# A nanobody on the strand edge of a KTSC domain containing protein

The nanobody covered a surface of its target, a KTSC domain containing protein, made of β-strands, a tyrosine-bearing helix and neighbouring loops. The patch offered exposed backbone, aliphatic and aromatic side chains, and an aspartate.

Target sequence: MAHYAYLQNQIVVDIIVGKDENELIDGLDPETYYAIGTPYTVKRTSYNGRIRYNYAGIGYVYDSIRDAFIPPKCHDEAVIDEATCRWTCANSDHDVVFPE

Starting nanobody: EVQLVESGGGLVEAGGSLRLSCVASGLTSSIRAMAWFRQVPGQEREFVSHILLRSDVTYYADSVKGRFTISRDNAKNAMYLQMNELKPDDTAVYYCAAKRDISGPLGLASDYDFWGQGTQVTVSS

Modelled complex:
């Protein structure tokens, strides 16, 4: 099983469990198949953070340049840590990663 | 299981308004998305609108965008469709549908797990 984020305007609006990324569904990869009939873009995410830096949550932003799910910015002056794609600020809630 | 009951259909003149309701009962905590579809006899069910319950994000078919508004009341396990500026082409049986959580897409009628009995909306010219 794999996890997939539904995106509206690069913002995560839903998360689903689906087939593994290497399984075809009606000849389509899962990201293509799960987008059918919706206005959403679909990007795979991983609970253990193995891909795209962070496990996607509702309200996260998908950054296509970094290929990363980035949690909401807590303060205007927060600075992204390029190694983790999480914000450095007074609020450490950005650093939480949920184990599988 | 989940049961869905629609209400609020009826006869209305073109340009008028109706509000449809869908009340969910049973294992409602398992529902991830809810939608409205409509069907004219001899045609396939047509997507109207959906709402994602975790984000409250809504989506509308182009034919109804700007005229219809989907909403929900979580406390009542209810979903609504406010239909304004009704046209004769909106005449159909309207169905409430719900998607079980966990897996699979939500874009097509075949993706929805639970369905109501339908409520007739008739728009006279």

All structures and binding changes described here came from computer prediction, with nothing measured at the bench. Numbering runs sequentially along each chain, without an antibody numbering scheme. Each mutant was compared with the baseline, the best design up to that point.

## The helix and the strand edge

Against the target, the P105->R mutant was predicted to perform worse than the baseline. The CDR3 proline had rested against the target's helical Y33 and Y34, whereas arginine only grazed target I36. Binder L106 gained contact with target Y40, but binder R32 lost its packing against target D14. In this setting, a flexible chain seemed a poor substitute for a compact ring.

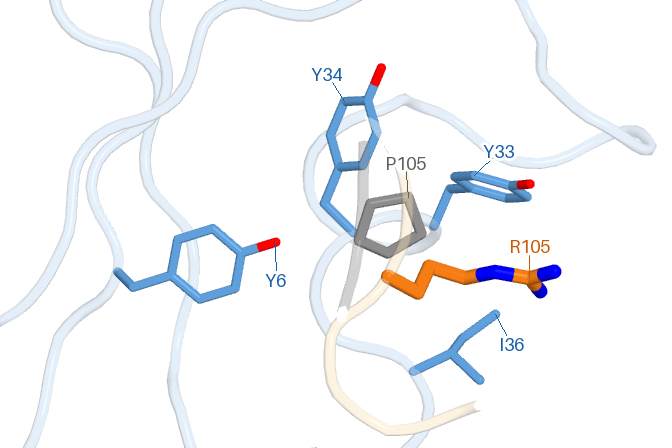
P105->R near target Y33, Y34 and I36, with the old side chain gray, the new one orange and target residues blue. These views use one predicted model apiece and draw its polar contacts as dashes; only those that persist from model to model count as bonds in the text.

S55->F + Y59->T + I102->V raised the prospect of a large affinity loss in the model. In CDR2, S55 had hydrogen-bonded to the backbone of target V13 and Y59 had lain against target P39, while I102 in CDR3 had paired its backbone with target V17. The mutant could not be placed reliably, and no single swap could be blamed.

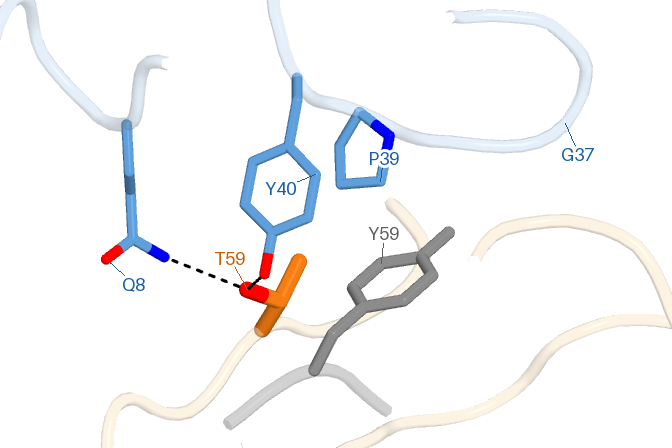
Y59->T with target Q8, G37, P39 and Y40.

S55->G on the binder sent predicted binding down. Glycine gave up the serine's hydrogen bond and packing at target V13, and a new backbone hydrogen bond from binder L106 to target Y6 evidently did not compensate.

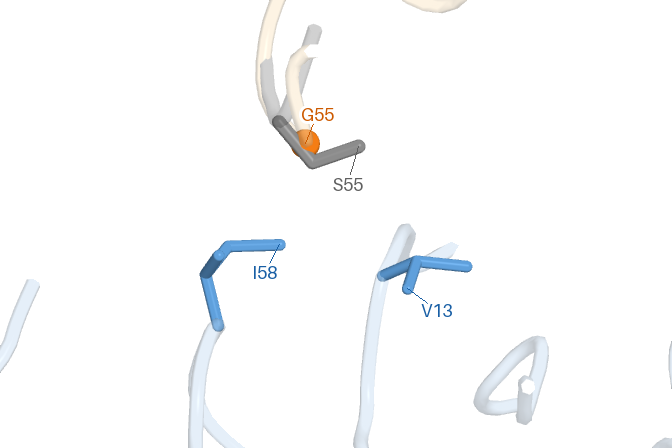
S55->G with target V13 and I58.

Introducing S103->Y raised predicted binding. The CDR3 serine had scarcely reached target V17, but the tyrosine settled against it, and binder G104 gained a backbone hydrogen bond to the same valine. Covering this nonpolar side chain may have steadied the loop along the strand. The mutant became the baseline.

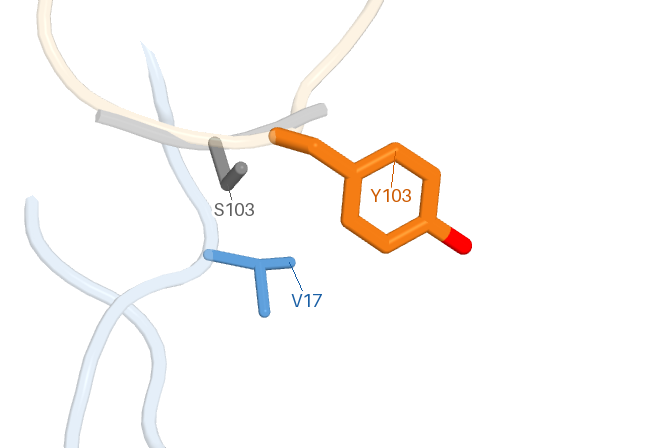
S103->Y with target V17.

With D101->N + Y103->G + P105->R, the binder was predicted to hold the target more firmly. The pose shifted, and the backbones of N101 and G103 in CDR3 both hydrogen-bonded to target V17, replacing the bond from G104. R105 lay along target Y33 and I36, where proline had touched Y34. Binder R32 also gained packing against target Y6 and I16, and binder L106 against target T38.

The arginine that had fared poorly alone thus belonged to a favorable combination, perhaps because the loop now sat differently. No swap could be credited separately, and all three were carried forward.

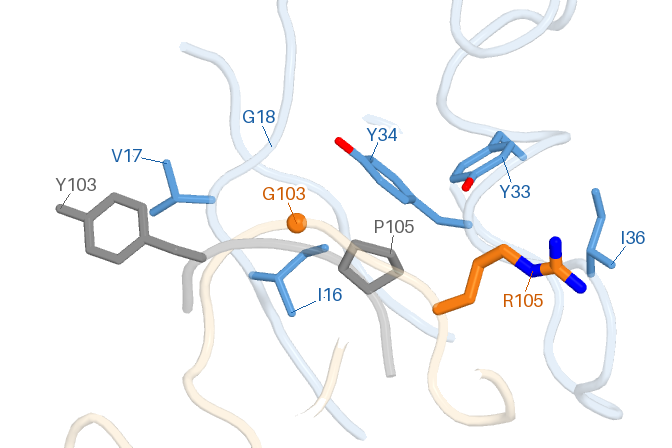
Y103->G and P105->R with target I16, V17, G18, Y33, Y34 and I36, the old binder superposed on the new pose.

## The aromatic flanks and the aspartate

The G104->Q mutant performed far worse than the baseline in the prediction. Both residues at this CDR3 position only brushed target Y6 and Y34, and binder R105 even gained a hydrogen bond to target Y33. The contacts did not explain the loss, although the loop may have needed a backbone shape that favors glycine.

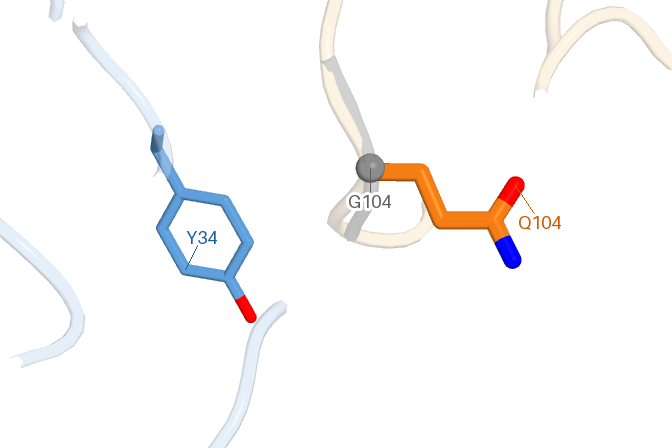
G104->Q with target Y34.

L52->P pointed to a steep drop in predicted affinity. The CDR2 leucine had bridged target V13 and Y40, and with proline no dependable complex emerged. Proline has less reach and no backbone NH, so it could have disturbed both the hydrophobic contact and the loop itself.

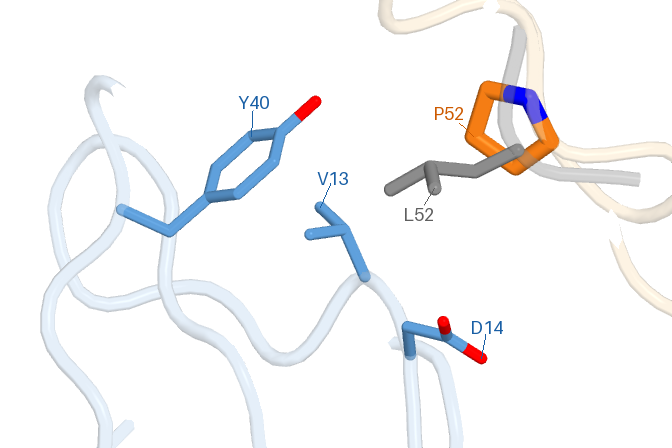
L52->P with target V13, D14 and Y40, the mutant superposed on the earlier pose.

R32->Y in CDR1 took modelled binding below the baseline. Tyrosine kept the arginine's packing against target Y6, D14 and I16 and added a hydrogen bond to Y6, but could not form the salt bridge to D14. The charge appeared to matter more than the new bond.

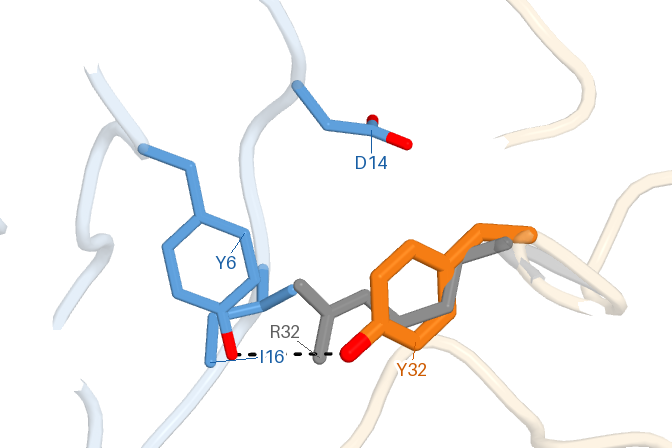
R32->Y with target Y6, D14 and I16.

Introducing L52->F + R54->F + G103->I sharply lowered predicted binding. Binder R54 had formed a salt bridge with target D14, hydrogen-bonded to the backbone of I15 and leaned on I58, and phenylalanine could supply neither polar interaction. The other swaps added bulk beside target V13 and V17. With no trustworthy pose, their separate effects remained unknown.

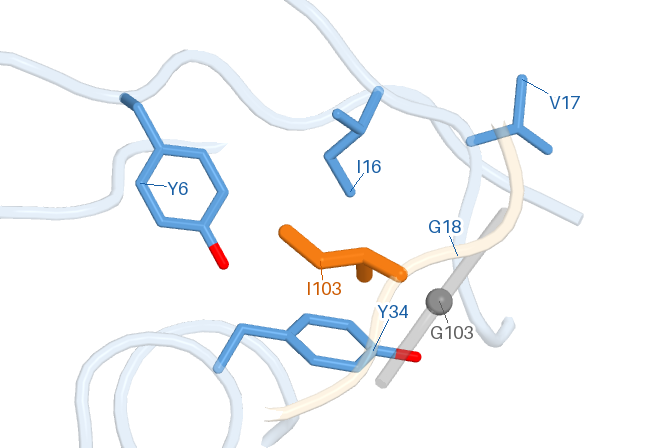
G103->I with target Y6, I16, V17, G18 and Y34.

With G103->T, the modelled binder held the target much less firmly. Threonine touched target Y34 but lacked the glycine's backbone bond to V17. Binder R32 gained a bond to the backbone of target I15 while losing its packing against Y6, D14 and I16. Tyrosine had suited position 103 in the earlier pose, but the shifted loop seemed to leave little room for a branched side chain.

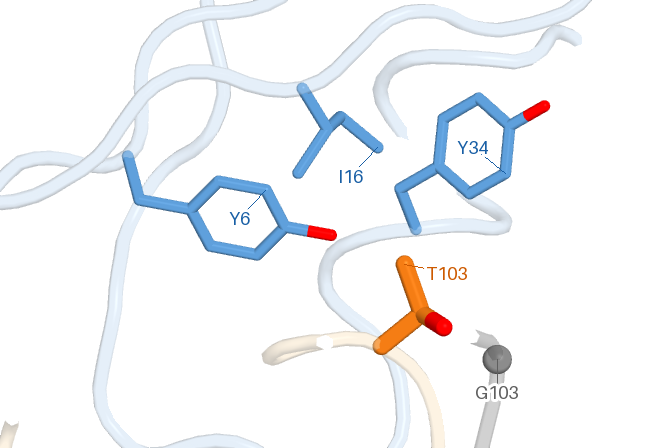
G103->T with target Y6, I16 and Y34, the old binder superposed on the new pose.

The L52->Y + R105->V + L106->K mutant was computed to perform far worse than the baseline. Binder L52 and L106 had both met target Y40, with L106 also reaching Y6 and T38, while R105 had covered Y33 and I36. Lysine in a largely nonpolar site was one plausible cost, but the binder's placement was too uncertain to tell.

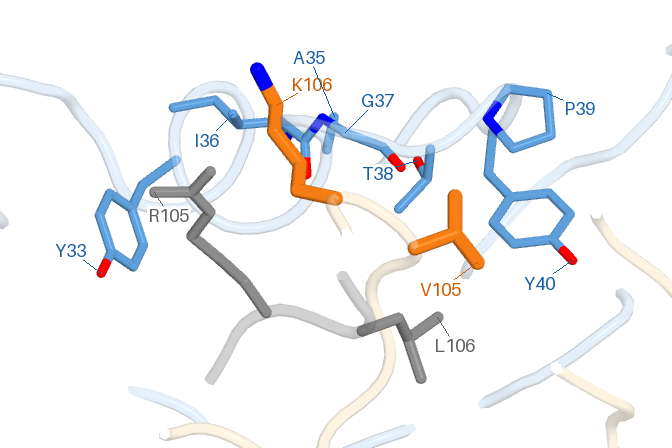
L106->K and R105->V with target Y33 and A35 through Y40, the mutant superposed on the earlier pose.

R32->W signalled a large loss of predicted affinity. Tryptophan still touched target Y6, D14 and I16, but offered D14 a neutral hydrogen bond in place of the salt bridge. Binder N101 lost its backbone bond to target V17, though R105 gained a bond to target Y33. As with tyrosine, an aromatic ring apparently could not replace the charge.

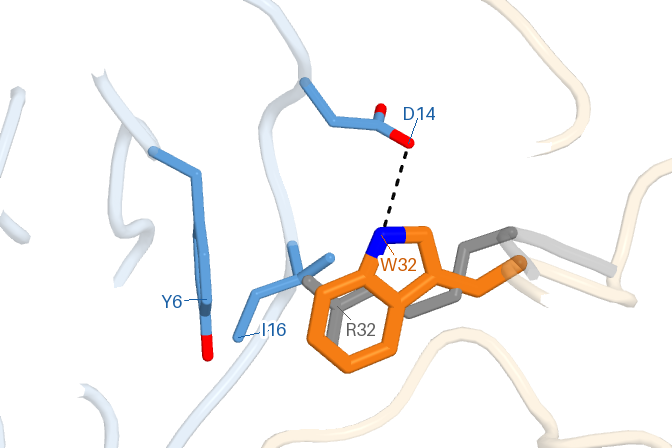
R32->W with target Y6, D14 and I16.

R32->K + Y59->N + N101->Y drove predicted binding far down. Lysine retained the positive charge that had faced target D14, but the other swaps removed the ring beside target P39 and enlarged a residue paired with target V17. No credible pose was found, leaving open whether lysine alone would have served.

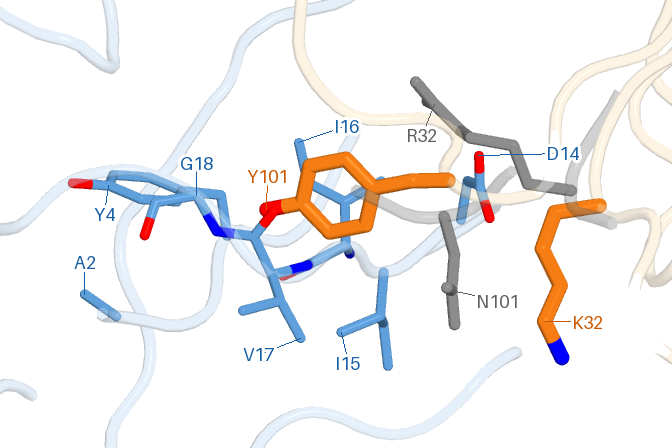
N101->Y and R32->K with target A2, Y4 and D14 through G18, the mutant superposed on the earlier pose.

Introducing G103->S + R105->P + D111->G greatly reduced expected binding. Serine lost the backbone bond to target V17, and proline kept contact with target Y33 but not I36, which binder L108 picked up. Position 111, also in CDR3, stayed clear of the target. Binder R32 lost its packing against target Y6 and I16, and binder R54 its bond to target I15. Restoring two starting residues may have undone the shifted loop's fit, though the third swap clouded that reading.

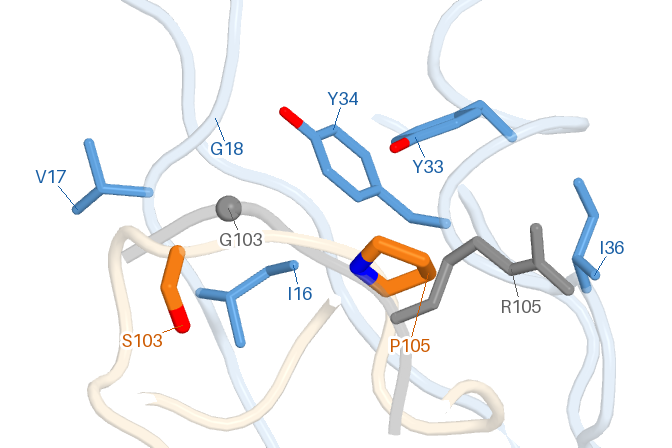
G103->S and R105->P with target I16, V17, G18, Y33, Y34 and I36.

## The rim and the loop contacts

With S30->D, the binder was predicted to grip the target more firmly. Neither residue at this CDR1 position made lasting contact with the target, so the contacts offered no explanation. An indirect effect on loop shape or charge was possible. The swap joined the baseline.

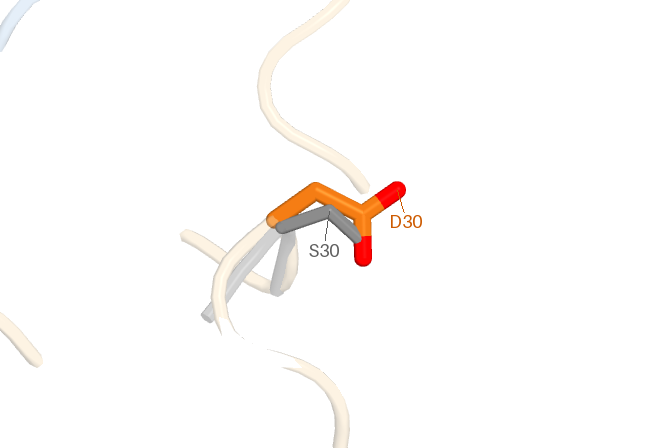
S30->D, with no target residue near enough to be drawn.

The I102->M mutant performed worse than the baseline in the model. Both side chains only skimmed target V17, leaving the cause unclear. The β-branched isoleucine may have better supported the extended CDR3 backbone between N101 and G103.

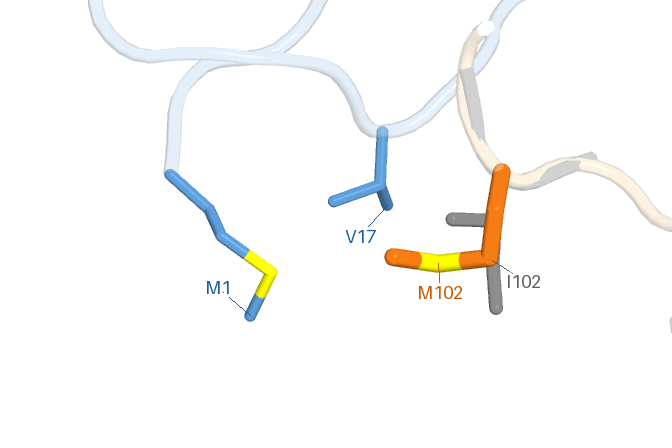
I102->M with target M1 and V17.

S55->G, applied to the current baseline, suggested a loss of predicted affinity. Glycine hydrogen-bonded to target V13 through its backbone this time, but lacked the serine's packing. Its poorer showing in both backgrounds implied that the small side chain itself was useful.

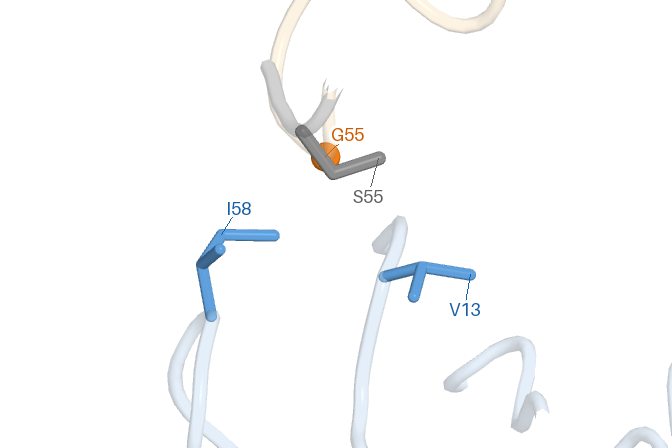
S55->G with target V13 and I58.

G104->R brought computed binding far below the baseline. Arginine made no more than glancing contact with target Y6 and Y34. Binder R32 gained a backbone partner in target I15 but lost its packing against Y6, D14 and I16. Like glutamine, arginine added bulk without a useful contact, consistent with a need for glycine here.

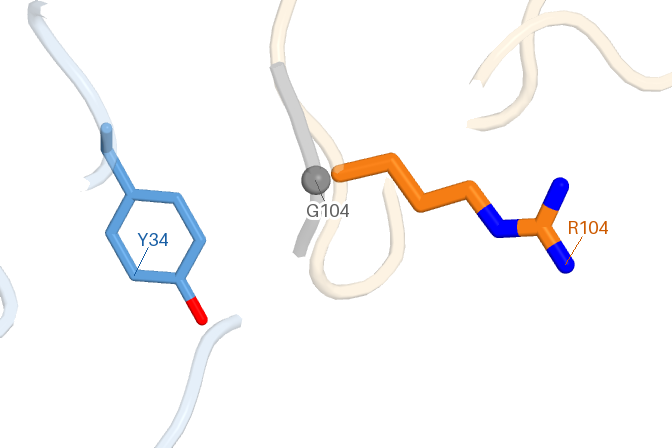
G104->R with target Y34.

Introducing L106->A cut predicted binding severely. The CDR3 leucine had nestled among target Y6, T38 and Y40, whereas alanine barely reached the first two. Binder R105 gained contacts with target Y33 and Y34, but binder R32 lost its packing against target Y6, D14 and I16. The leucine probably anchored the loop and helped position its neighbours.

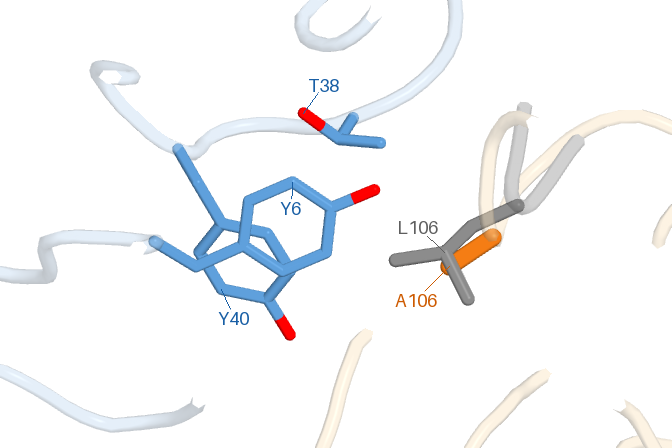
L106->A with target Y6, T38 and Y40.

## The whole interface

The best design carried S30->D + D101->N + S103->G + P105->R relative to the start. It was predicted to bind far better than the starting nanobody, with a confidently modelled interface.

Final nanobody: EVQLVESGGGLVEAGGSLRLSCVASGLTSDIRAMAWFRQVPGQEREFVSHILLRSDVTYYADSVKGRFTISRDNAKNAMYLQMNELKPDDTAVYYCAAKRNIGGRLGLASDYDFWGQGTQVTVSS

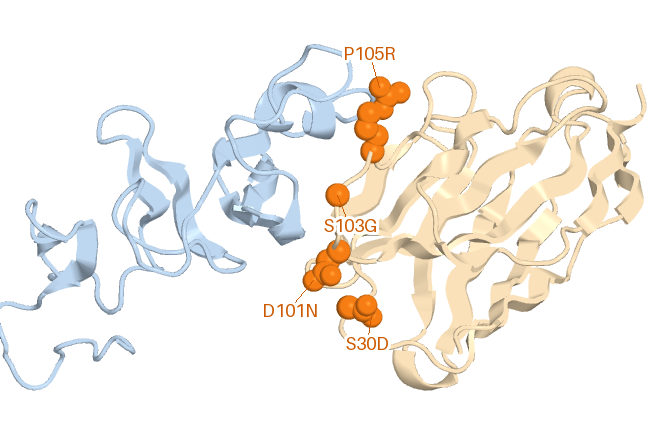
The final complex, with the target pale blue, the binder pale orange and side chains that differ from the start as orange spheres.

Along the target's strand, the predictions favored binder arginines at 32 and 54 facing D14, serine at 55 beside V13, and the backbones of N101 and G103 paired with V17. On the nonpolar flank, they favored binder L52 across target V13 and Y40, and binder L106 among target Y6, T38 and Y40. Binder H50 and V57 also met target Y40, and binder Y59 met P39, but none of these was tested alone.

Binder R105 against target Y33 and I36 was favored only together with N101 and G103. The predictions also preferred isoleucine at 102 and aspartate at 30, for reasons the contacts did not reveal. They argued against aromatic rings at 32, proline at 52, trimming 55 or 106, and adding side chains at 103 or 104 once CDR3 had adopted its shifted pose.